# Designing a minibinder against a bacterial four helix bundle protein

The target is a bacterial four helix bundle protein.

Target sequence: MVNEPNEFYDTNRDFTSLEAWRKCREVKLFFSNKILPCLPKEEKFNLDFQIRKASVSSTANVSERYGRYHYQEGIQFYRISRASLYELKDHLISCFDFKYIGIELKQEGEGLLETAKKTLNGYINFVKSKIK

Starting binder: SEEEDEDEEEIKEEYKEFLKEQREDLKEHMKFIKKLIKSAKKKGDEDFAKDAKDYYNEVKKMYLKVIKLLN

Nothing here is measured experimentally: all structures and binding effects are computational predictions.

## The target's Phe49 patch and the binder's first helix

Binder Tyr55, on helix 2, rests against target Phe49 and Lys53. What does the mutation Tyr55Ile do?

Result: Predicted binding is reduced, and the starting design remains the current lead. The variant cannot be placed reliably on the target. Isoleucine probably lacks the reach and flat face of the ring.

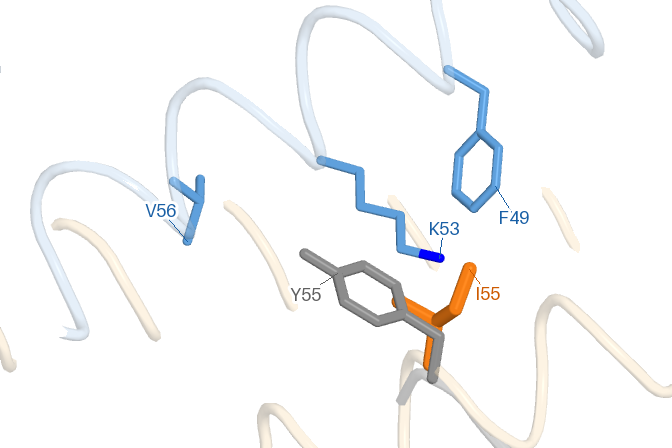
Tyr55Ile, overlaid on the earlier pose near target Phe49 and Lys53, with the old side chain gray, the new one orange and target residues blue. The close-ups each come from a single predicted structure, whose polar contacts are dashed; only those that persist from model to model count as bonds in the text.

On helix 1, Tyr15 touches target Asp14, Leu18 and Tyr66, Glu21 meets target Trp21 and pairs with Arg25, and Gln22 hydrogen-bonds to target Thr59. How does Tyr15Asn + Glu21Tyr + Gln22Val fare?

Result: It ranks higher and becomes the current lead. Asn15 hydrogen-bonds to the target's Asp14 backbone, Tyr21 lies against target Trp21 and Arg25, and Val22 meets target Ala60. Nonpolar packing may outweigh the lost polar bonds, though no mutation is tested alone.

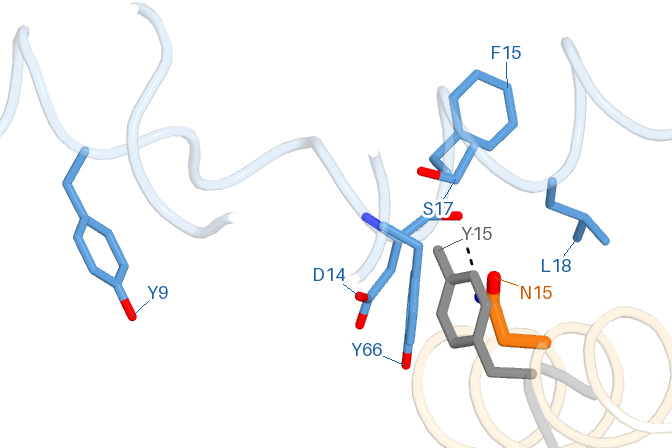
Tyr15Asn beside target Asp14, Leu18 and Tyr66.

Binder Leu36 contacts target Lys44, Phe45 and Phe49, while binder Leu69 contacts target Tyr66 and Gly67. What follows from Leu36Ser + Leu69Phe?

Result: Predicted binding is essentially unchanged, so neither is kept. Ser36 retains only target Phe49, and Phe69 only target Gly67. These losses appear tolerable, unless the mutations offset each other.

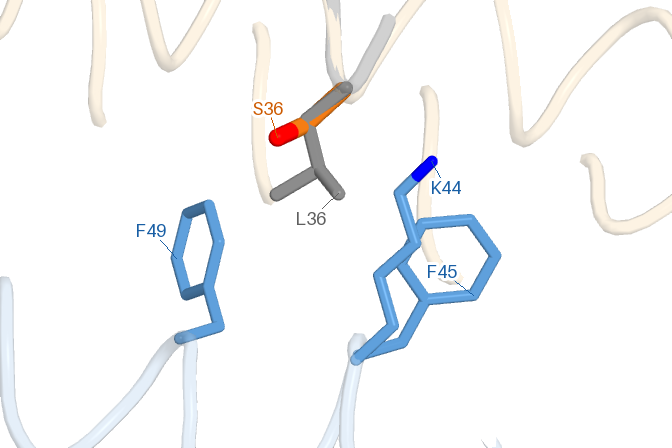
Leu36Ser near target Lys44, Phe45 and Phe49.

Binder Asp25 forms a salt bridge with target Lys28. Does the extra carbon of Asp25Glu matter?

Result: Computed binding goes down, and Asp25 stays. Glu25 keeps the bridge and adds a hydrogen bond to target Thr59, but packing shifts elsewhere, with binder Phe32 leaving target Phe49. The shorter acid apparently fits the spacing better.

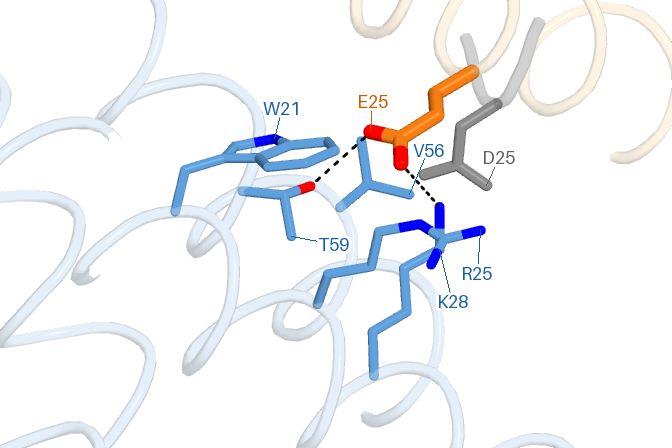
Asp25Glu with target Lys28 and Thr59.

## Helix 2 and the binder's ends

Binder Asp51 has no consistent partner on the target. What happens with Asp51Tyr?

Result: Predicted binding is improved, and this is the new current lead. Tyr51 settles against target Phe49, probably covering more of that exposed hydrophobic ring than a small acid can.

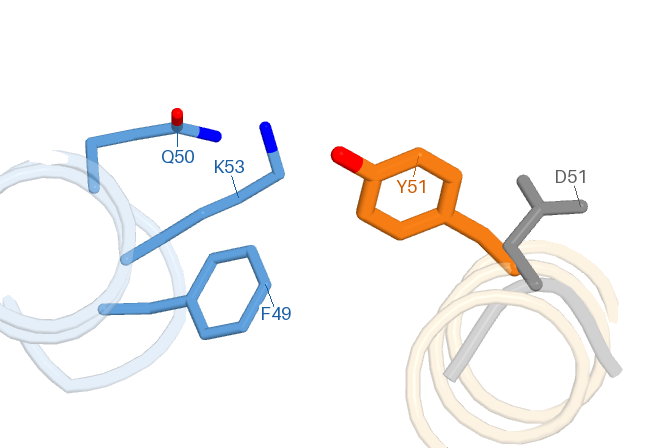
Asp51Tyr near target Phe49, Gln50 and Lys53.

Binder Met62 touches target Ala60, and binder Lys65 pairs with target Glu64, close to the like-charged Arg68. Where does Met62Gln + Lys65Arg rank?

Result: It ranks higher, and both mutations are carried forward. Gln62 hydrogen-bonds to target Glu64, while Arg65 keeps the salt bridge and adds packing there. Two donors plausibly suit this carboxylate, although their contributions cannot be separated.

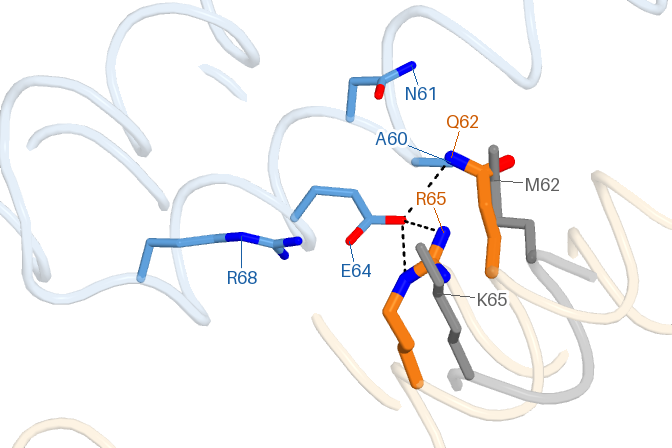
Met62Gln + Lys65Arg around target Ala60, Glu64 and Arg68.

Binder Lys43 touches target Phe45, Tyr55 covers target Phe49 and Lys53, and Leu69 meets target Gly67. What about Lys43Glu + Tyr55Arg + Leu69Gln?

Result: The set is expected to hurt and is dropped. Glu43 gains a salt bridge to target Lys44, Arg55 keeps both neighbours, and Gln69 hydrogen-bonds to the target's Ser63 backbone. Losing the ring at 55 may be costly, as in the first trial, but the blame could lie elsewhere.

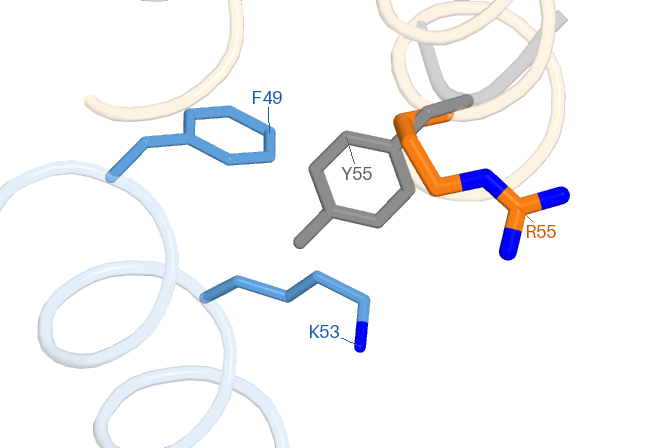
Tyr55Arg against target Phe49 and Lys53.

Near the binder's N-terminus, Asp7 makes no lasting contact, and Ile11 touches target Asp14 and Tyr66. How does Asp7Tyr + Ile11Trp compare?

Result: It is predicted to bind more weakly, so the current lead stands. Tyr7 reaches target Tyr69, and Trp11 contacts target Arg13 and Tyr66, hydrogen-bonding to the latter's backbone. These contacts do not explain the decline.

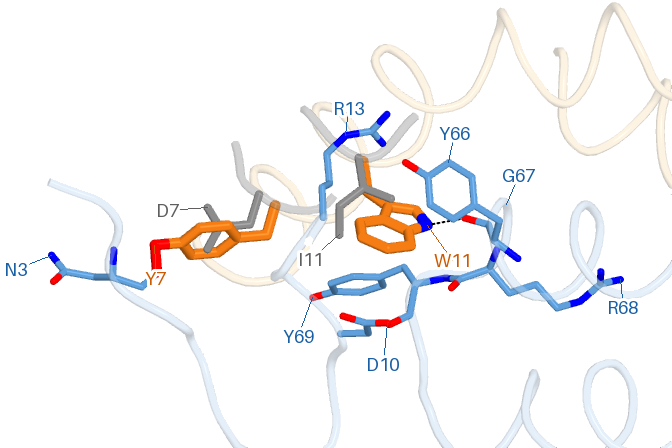
Asp7Tyr + Ile11Trp near target Arg13, Tyr66 and Tyr69, with the old binder overlaid on the new pose.

Binder Val66 only grazes target Ser63. What is the effect of Val66Glu?

Result: Computed binding goes down sharply, and Val66 stays. Glu66 hydrogen-bonds to target Ser63 but sits near target Glu64. The binder shifts, and its Gln62 loses the bond to that glutamate. Repulsion between the acids is a likely cause.

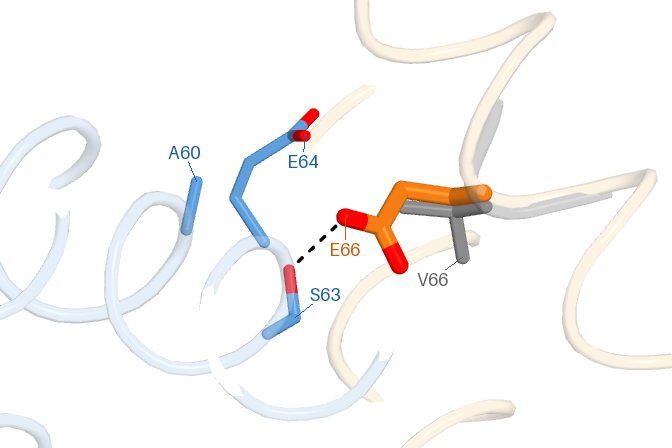
Val66Glu beside target Ser63 and Glu64.

## Along helix 1

Binder Phe32 lies against target Phe49 and Arg52. What does Phe32Glu bring?

Result: The variant ranks far lower and is set aside. Glu32 forms a salt bridge with target Arg52 but gives up the packing. An exposed ion pair seems a poor substitute for a ring covering nonpolar surface.

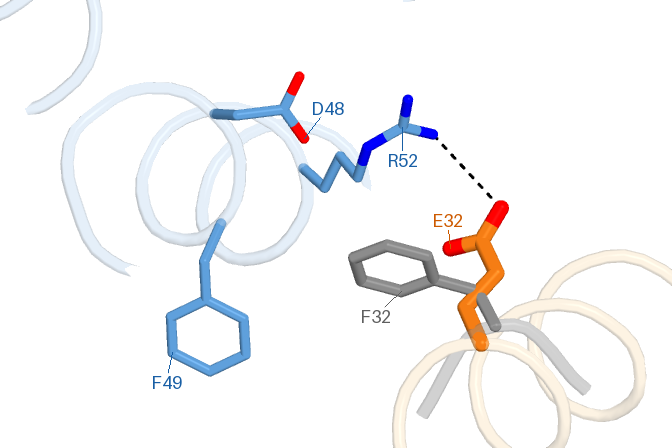
Phe32Glu near target Phe49 and Arg52.

Binder Phe18 contacts target Leu18, Trp21, Val62, Ser63 and Tyr66. How does the design respond to Phe18Asn?

Result: Predicted binding is about the same, and the current lead keeps Phe18. Asn18 touches target Trp21 and hydrogen-bonds to target Tyr66, while binder Arg65 gains bonds to the target backbone. These may compensate: a well-surrounded residue need not be irreplaceable.

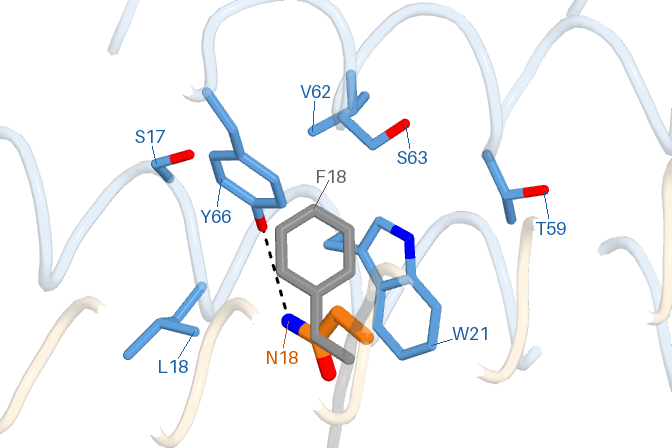
Phe18Asn among target Leu18, Trp21, Val62, Ser63 and Tyr66.

Binder Asn15 now touches target Leu18 and Tyr66, while binder Ser39 touches target Phe45 and hydrogen-bonds to Lys44. What comes of Asn15Val + Ser39Asp?

Result: Computed binding goes up, giving a new current lead. Val15 offers the same neighbours a nonpolar surface, and Asp39 forms a salt bridge with target Lys44. Either better-matched side chain could account for the gain.

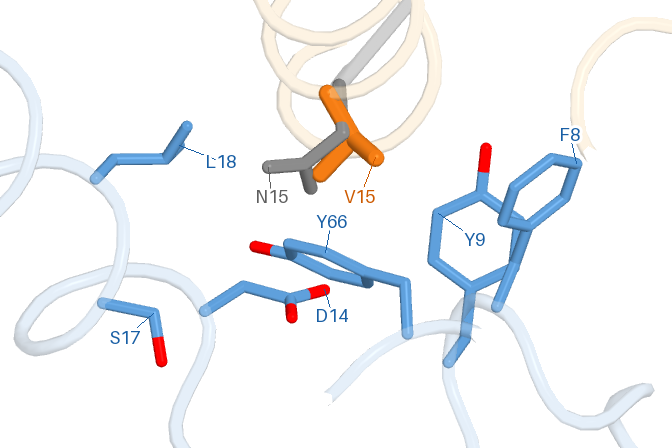
Asn15Val beside target Leu18 and Tyr66.

Binder Leu36 still contacts target Lys44, Phe45 and Phe49, Lys43 touches target Phe45, and Arg65 pairs with target Glu64. How does Leu36Arg + Lys43Leu + Arg65Met do?

Result: It ranks about level and is not adopted. Arg36 keeps its neighbours and pairs with target Asp48, but approaches the positive target Lys44 and Arg52. Leu43 still meets target Phe45, and Met65 touches target Glu64 without a salt bridge. Gains and losses may cancel.

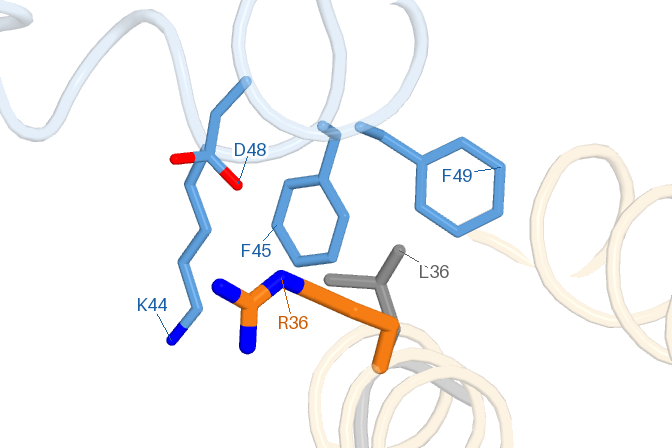
Leu36Arg among target Lys44, Phe45, Asp48 and Phe49.

## The binder's C-terminus and target Lys28

Binder Lys16 has no regular target contact, and binder Leu69 now nestles against target Phe8, Tyr66 and Gly67. What does Lys16Arg + Leu69Lys change?

Result: Predicted binding is reduced, and both are discarded. Arg16 remains unengaged. Lys69 hydrogen-bonds to the target backbone at Ser63, Glu64 and Tyr66, but leaves Phe8 and nears Arg68. Lost packing and like-charge repulsion probably outweigh the new bonds.

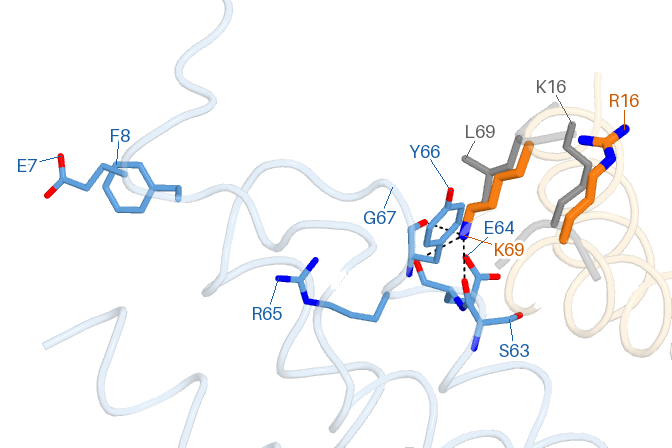
Lys16Arg + Leu69Lys, with target Phe8, Ser63, Glu64 and Tyr66.

With binder Asp25 bridging to target Lys28 and Leu69 in the same niche, how does Asp25Asn + Leu69Ile rank?

Result: It ranks much lower, leaving the current lead in place. Asn25 touches target Lys28 without a salt bridge, and Ile69 loses target Phe8. The missing charge is a plausible cause, but both mutations may contribute.

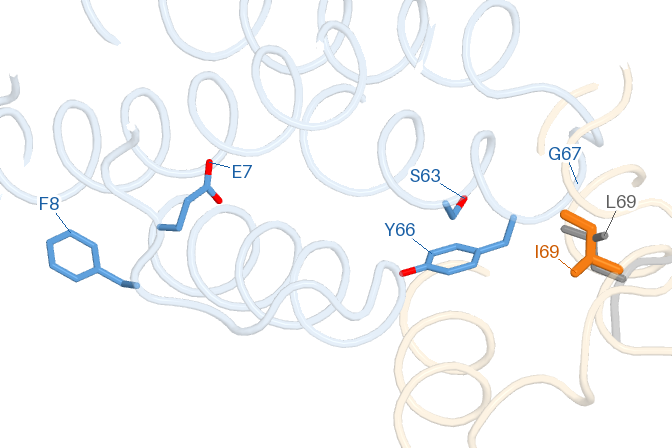
Leu69Ile near target Phe8, Tyr66 and Gly67.

Next to the Asp25 salt bridge, binder Leu26 just brushes target Val56 and Ala60. What happens with Asp25Ala + Leu26Lys?

Result: It is predicted to bind far more weakly and is not kept. No dependable pose emerges. Removing the acid while adding a positive charge may disfavor the approach to target Lys28.

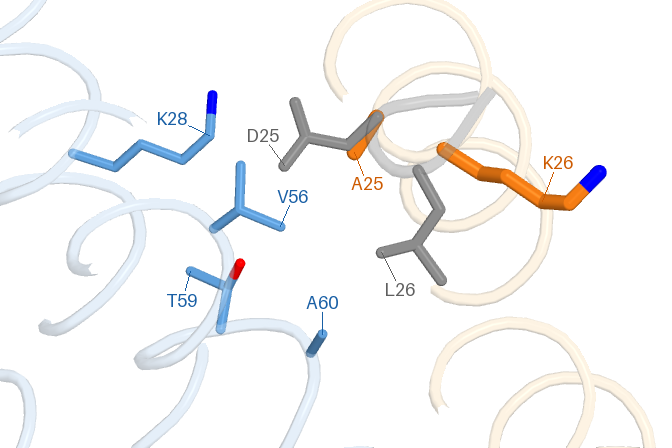
Asp25Ala + Leu26Lys, overlaid on the earlier pose near target Lys28, Val56 and Ala60.

## What the target wants

The best design carries Tyr15Val + Glu21Tyr + Gln22Val + Ser39Asp + Asp51Tyr + Met62Gln + Lys65Arg. Its predicted binding is greatly improved over the start, and its interface is modelled with confidence.

Final binder: SEEEDEDEEEIKEEVKEFLKYVREDLKEHMKFIKKLIKDAKKKGDEDFAKYAKDYYNEVKKQYLRVIKLLN

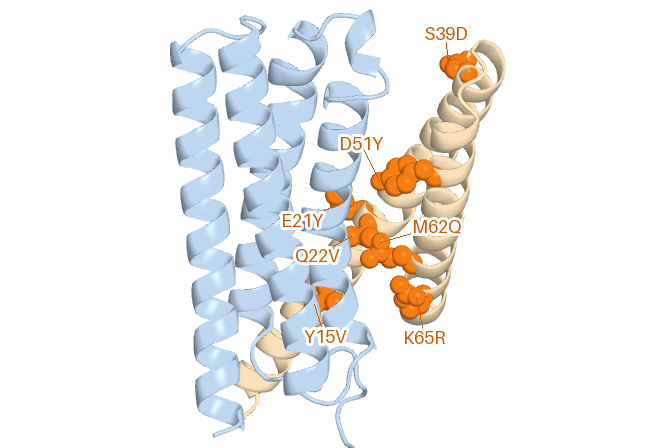
The final complex, with the target pale blue, the binder pale orange and side chains that differ from the start as orange spheres.

The predictions favor aromatic rings at binder positions 32, 51 and 55 around target Phe49, each supported by a single mutation. They also favor aspartate at binder position 25, facing target Lys28: every variant replacing it ranks lower, even with glutamate.

Support from combined mutations extends to binder Val15, Tyr21 and Val22 packing near target Leu18, Trp21 and Ala60, respectively. It also covers binder Asp39 opposite target Lys44, and the donors Gln62 and Arg65 at target Glu64. Leucine remains a reasonable choice at binder position 69, while positions 18 and 36 appear more tolerant.

The predictions argue against an acid at binder position 66, beside target Glu64, and against trading the rings around target Phe49 for charged side chains. An added hydrogen bond or salt bridge is not expected to help reliably when it disturbs the surrounding packing.